Q: The target is a HIT domain-containing protein from Verrucomicrobiota: MTPVGAEPIAKRNIFVNAHFRIEPCASCPIPGYLIVSPRVPVSSLAELSPDAQSALGATLVAATRAIEAVVHPQRVYCALFAEETRSVHFHLFPRSEWLLFSYSRAHPEDTEISGPRLMDWARRTFRKPITGMHSDETFEKIRTRLTSSMIAG

The starting design is an 87-residue minibinder: MKKKGYELEGKGEMKSEDPKEKLFAYLFENKKGEFILIVVSEIKGKRKILMERKVTERAHRILMQFAESGYQLSLEDVKIFLKKYNK

Where do they meet?

A: At a largely helical patch of the target around Trp98 and Phe101. The binder's first helix covers Trp98, while the following loop and second helix gather around Phe101. Binder Arg58 and Asp77 form salt bridges with target Glu97 and Arg105, respectively. All structures here are computed, so every effect on binding is a prediction rather than a measurement.

Q: With the starting design as the reference, what does F81W do in the second helix?

A: It ranks far worse. Binder Phe81 rests against target Phe101, and with tryptophan there, the binder can no longer be placed reliably on the target. The larger ring may not fit, though there are no dependable new contacts to confirm that.

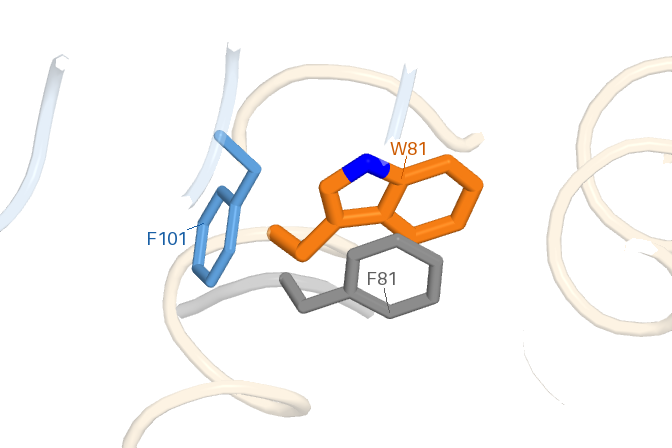
F81W is shown with the old side chain in gray, the new one in orange and target Phe101 in blue. These views use one predicted model apiece and draw its polar contacts as dashes; the discussion ignores those that don't recur across predictions.

Q: What about F66L, in the first helix?

A: This variant comes out ahead in the prediction and becomes the reference. Binder Phe66 touches target Trp98 and Phe101, whereas leucine keeps only Trp98. Elsewhere, binder Asp77 settles against target Arg105, binder Tyr71 leaves Trp98, and binder Glu68 loses its backbone hydrogen bond with target His134. A smaller hydrophobic side chain may sit more comfortably beside Trp98, offsetting those losses.

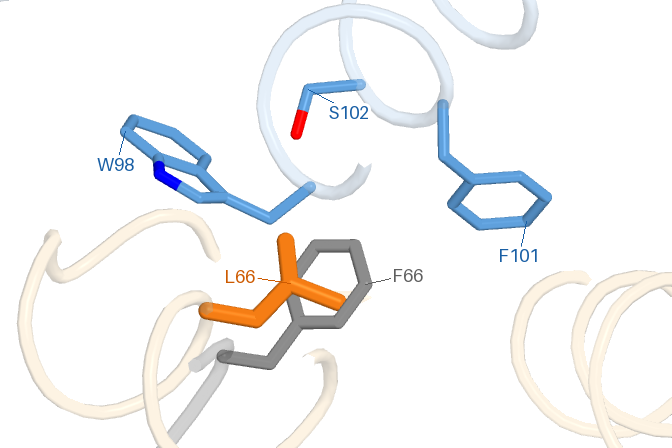
F66L is shown with target Trp98, Phe101 and Ser102.

Q: How does G70F fare, in the loop?

A: It underperforms in silico. Binder Gly70 only grazes target Ile130, and phenylalanine makes fuller contact with it, so the contacts don't explain the result. The loop may need a backbone shape that glycine adopts more easily.

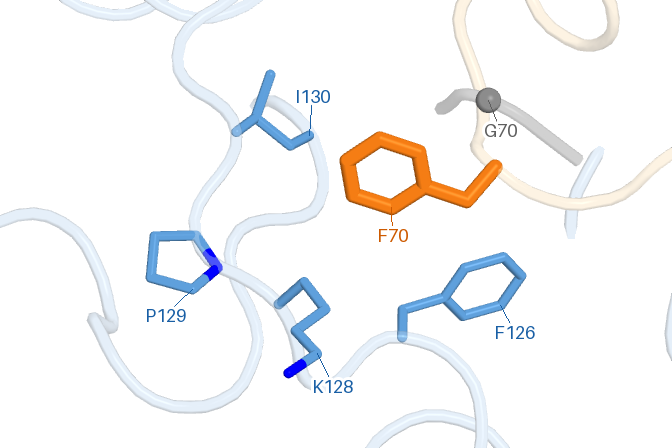
G70F appears beside target Phe126, Lys128, Pro129 and Ile130.

Q: And E68Y, near the end of the first helix?

A: The modelled interaction gets stronger, and E68Y joins F66L in the reference. Before this substitution, binder Glu68 touches target Pro31, His134 and Ser135 and hydrogen-bonds to Thr138. Tyrosine keeps just His134, while binder Tyr71 gains contact with target Thr125. An aromatic ring against the histidine may be worth more than glutamate's scattered contacts.

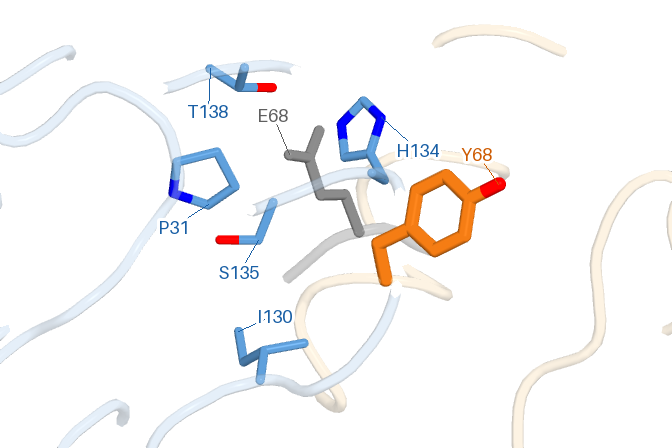
E68Y is drawn with target Pro31, Ile130, His134, Ser135 and Thr138.

Q: What happens with Y71D in the loop?

A: It ranks worse. Binder Tyr71 lies against target Ser102, Trp121, Thr125 and Phe126. Aspartate instead hydrogen-bonds to Ser102 and forms a salt bridge with target Arg105. The binder also shifts: among other changes, its Leu66 meets target Phe101, its Ile80 leaves that ring, and its Arg61 trades a salt bridge with target Glu97 for contact with target His72. The new polar links apparently cannot replace the tyrosine's broad packing.

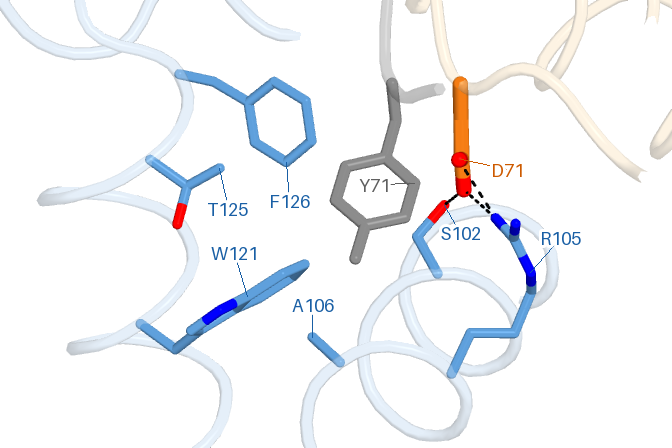
Y71D appears with target Ser102, Arg105, Ala106, Trp121, Thr125 and Phe126.

Q: What does I80Y do in the second helix?

A: It is predicted to be severely damaging. Binder Ile80 touches target Phe101, and tyrosine keeps that contact while also reaching target Arg105. These contacts don't account for the drop, though the bulky ring may crowd the side chains around Phe101.

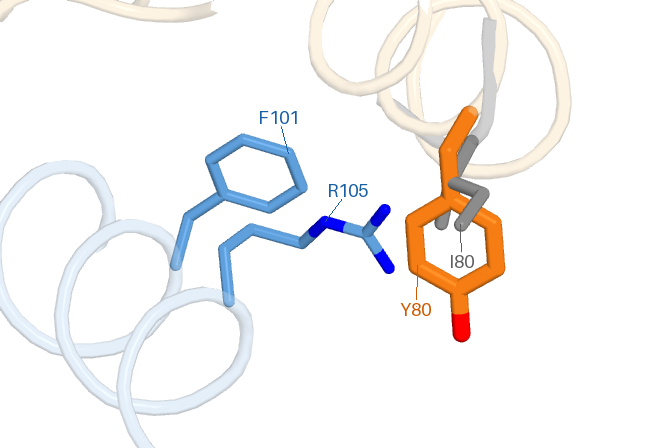
I80Y is shown beside target Phe101 and Arg105.

Q: How about Y71M in the loop?

A: The variant comes out behind in the prediction. Methionine retains the tyrosine's contacts with target Ser102 and Phe126 but misses Trp121 and Thr125, and binder Ile80 loses target Phe101. Taken with Y71D, this suggests that the position benefits from a broad aromatic ring, which a flexible hydrophobic chain only partly imitates.

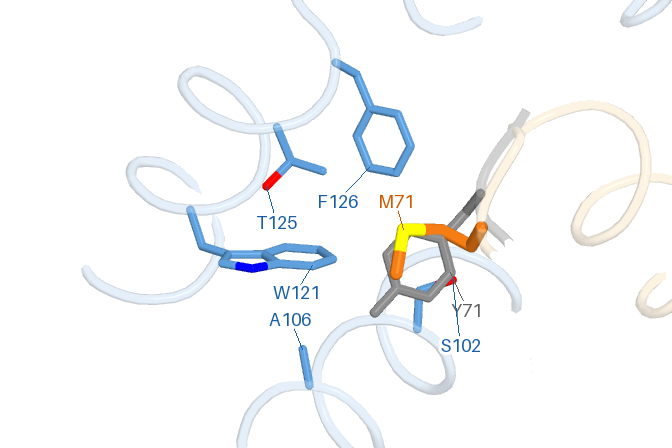
Y71M is drawn with target Ser102, Ala106, Trp121, Thr125 and Phe126.

Q: And S69G, at the end of the first helix?

A: The modelled interaction gets much weaker. Binder Ser69 sits against target Trp98, whereas glycine merely brushes target Phe126. Binder Tyr71 also loses target Trp121 and Thr125. Removing the side chain may leave a gap and loosen the helix end that positions the loop.

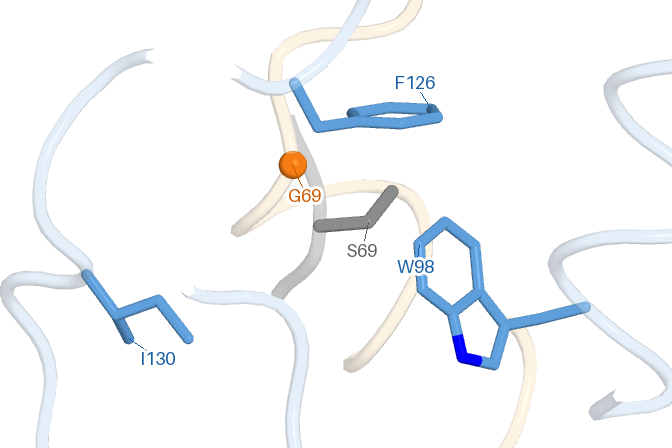
S69G appears with target Trp98, Phe126 and Ile130.

Q: What is the effect of R58Q, in the first helix?

A: It ranks about the same, so the reference keeps arginine. Binder Arg58 forms a salt bridge with target Glu97, which neutral glutamine hardly reaches, and binder Arg61 loses its bridge to Glu97 too. These charge pairs seem to contribute little, as is common where water competes for them.

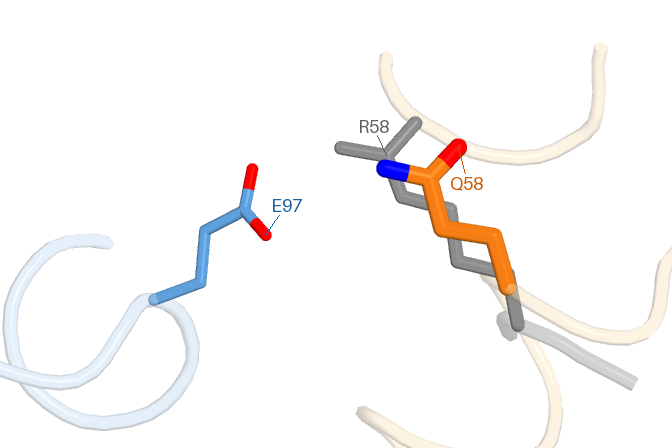
R58Q is shown next to target Glu97.

Q: Where does L66E, in the same helix, land?

A: Far behind in the prediction. Binder Leu66 leans on target Trp98, while the glutamate variant yields no trustworthy arrangement of the complex. A likely reason is the cost of stripping water from a charged group to bury it beside an aromatic ring.

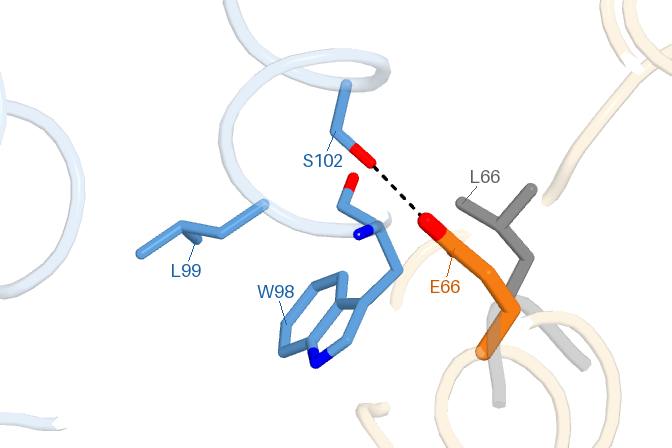
L66E is drawn with target Trp98, Leu99 and Ser102.

Q: And L66I?

A: It outperforms the reference in silico, so Ile66 is carried forward with Tyr68. Like leucine, isoleucine contacts target Trp98, and binder Ser69 now also meets target Phe126. Leucine and isoleucine match in size, so the gain may come from shape, with branching nearer the backbone seating this end of the helix more snugly.

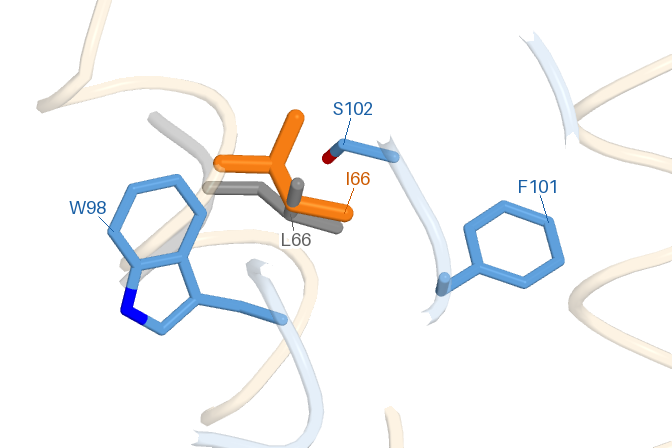
L66I appears beside target Trp98, Phe101 and Ser102.

Q: What does R58K do, earlier in that helix?

A: It is predicted to be tolerated, with no clear change, and is not kept. Lysine forms the same salt bridge with target Glu97 as binder Arg58. Since glutamine also makes little difference, this position appears permissive, at least among long polar side chains.

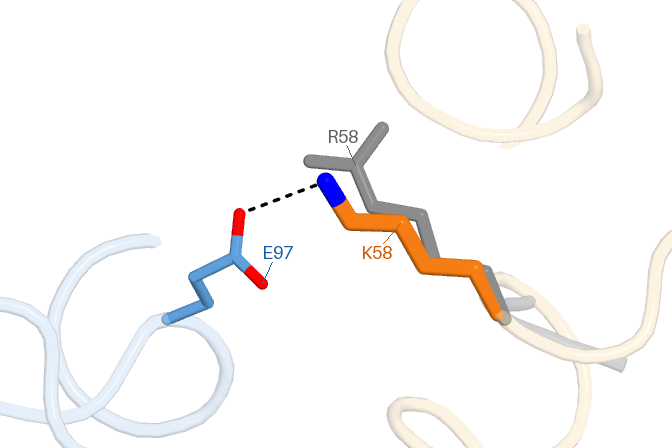
R58K is drawn beside target Glu97.

Q: How does Q65L fare, also in the first helix?

A: The modelled interaction gets weaker. Binder Gln65 and its leucine replacement both lie against target Trp98, so the contacts offer no clear explanation. In the starting design, Gln65 hydrogen-bonds to the backbone of target Val71 and Trp98, hinting that a polar group suits this spot, but those bonds are not evident in the current reference.

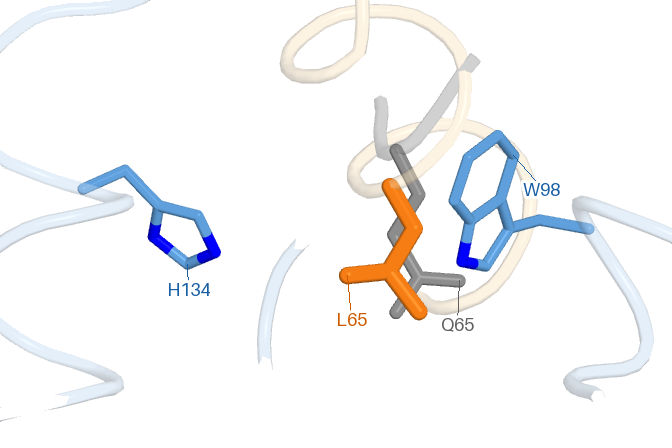
Q65L is shown with target Trp98 and His134.

Q: What about I62L, a helical turn earlier?

A: It underperforms by a wide margin in silico. Binder Ile62 touches target Glu97 and Trp98, and so does leucine. Unchanged partners can't explain so large a drop, but the fit may depend on exactly where the side chain branches.

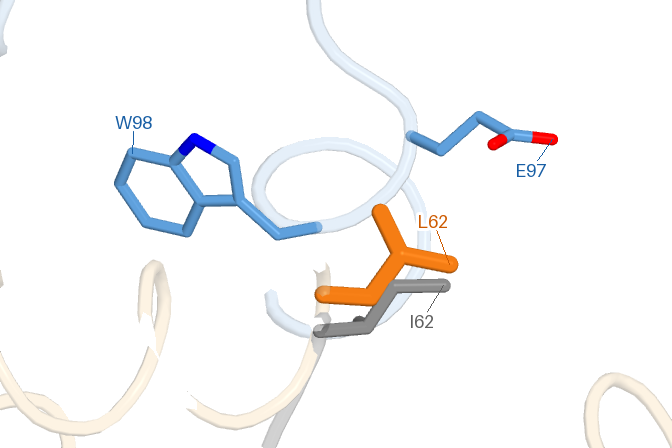
I62L appears with target Glu97 and Trp98.

Q: And L73F, in the loop?

A: This variant ranks far worse. Binder Leu73 nestles against target Phe101. Phenylalanine touches both Phe101 and target Ser102, but the binder moves on the target, suggesting that the ring finds room only by disturbing the wider interface.

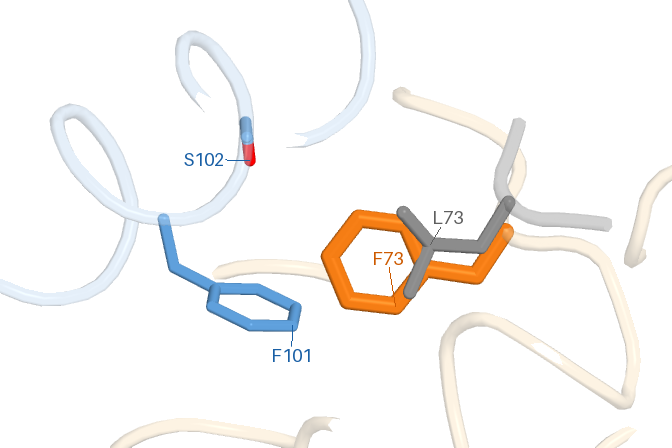
L73F is drawn with target Phe101 and Ser102.

Q: What does the neighbouring substitution Q72E do?

A: It comes out about level in the prediction, and the reference stays as it is. Neither glutamine nor glutamate at this binder position makes lasting contact with the target, which probably explains why the added charge matters so little.

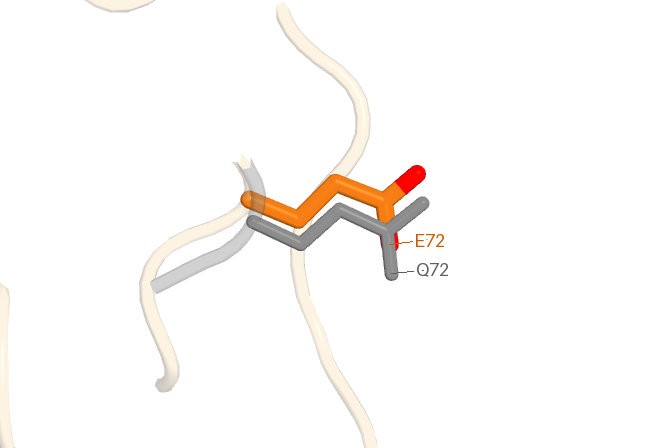
Q72E is shown with no target residue near enough to be drawn.

Q: Which design is best overall?

A: The one carrying F66I/E68Y, which ranks far better than the starting design and has a confidently predicted interface. Its sequence is: MKKKGYELEGKGEMKSEDPKEKLFAYLFENKKGEFILIVVSEIKGKRKILMERKVTERAHRILMQIAYSGYQLSLEDVKIFLKKYNK

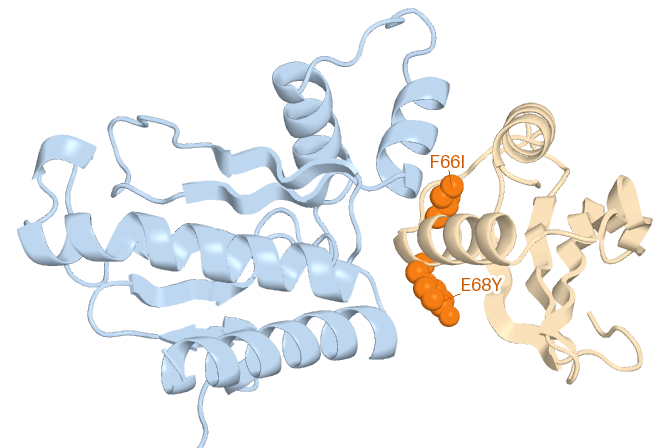
The whole final complex is shown with the target in pale blue, the binder in pale orange and the F66I/E68Y side chains as orange spheres.

Q: So what does this target want from a binder?

A: The predictions favor a close fit around target Trp98 and Phe101. Against Trp98, the binder does best with isoleucine at 62, glutamine at 65, serine at 69 and an aliphatic side chain at 66, where isoleucine leads leucine and leucine leads phenylalanine. Around Phe101, the favored binder residues are Leu73, Ile80 and Phe81, with Tyr85 an untested neighbour.

Tyrosine is preferred at binder position 68, against target His134, and at binder position 71, across target Ser102, Trp121 and Phe126. Binder positions 58 and 72 accept the polar alternatives tried, while the salt bridge from binder Asp77 to target Arg105 remains untested.

The predictions argue against larger side chains around target Phe101. In the binder, they also disfavor negative charge at 66 or 71, methionine at 71, leucine at 62 or 65, glycine at 69 and phenylalanine in place of Gly70. At this site, they appear to reward the shape of a side chain more than its reach to additional target residues.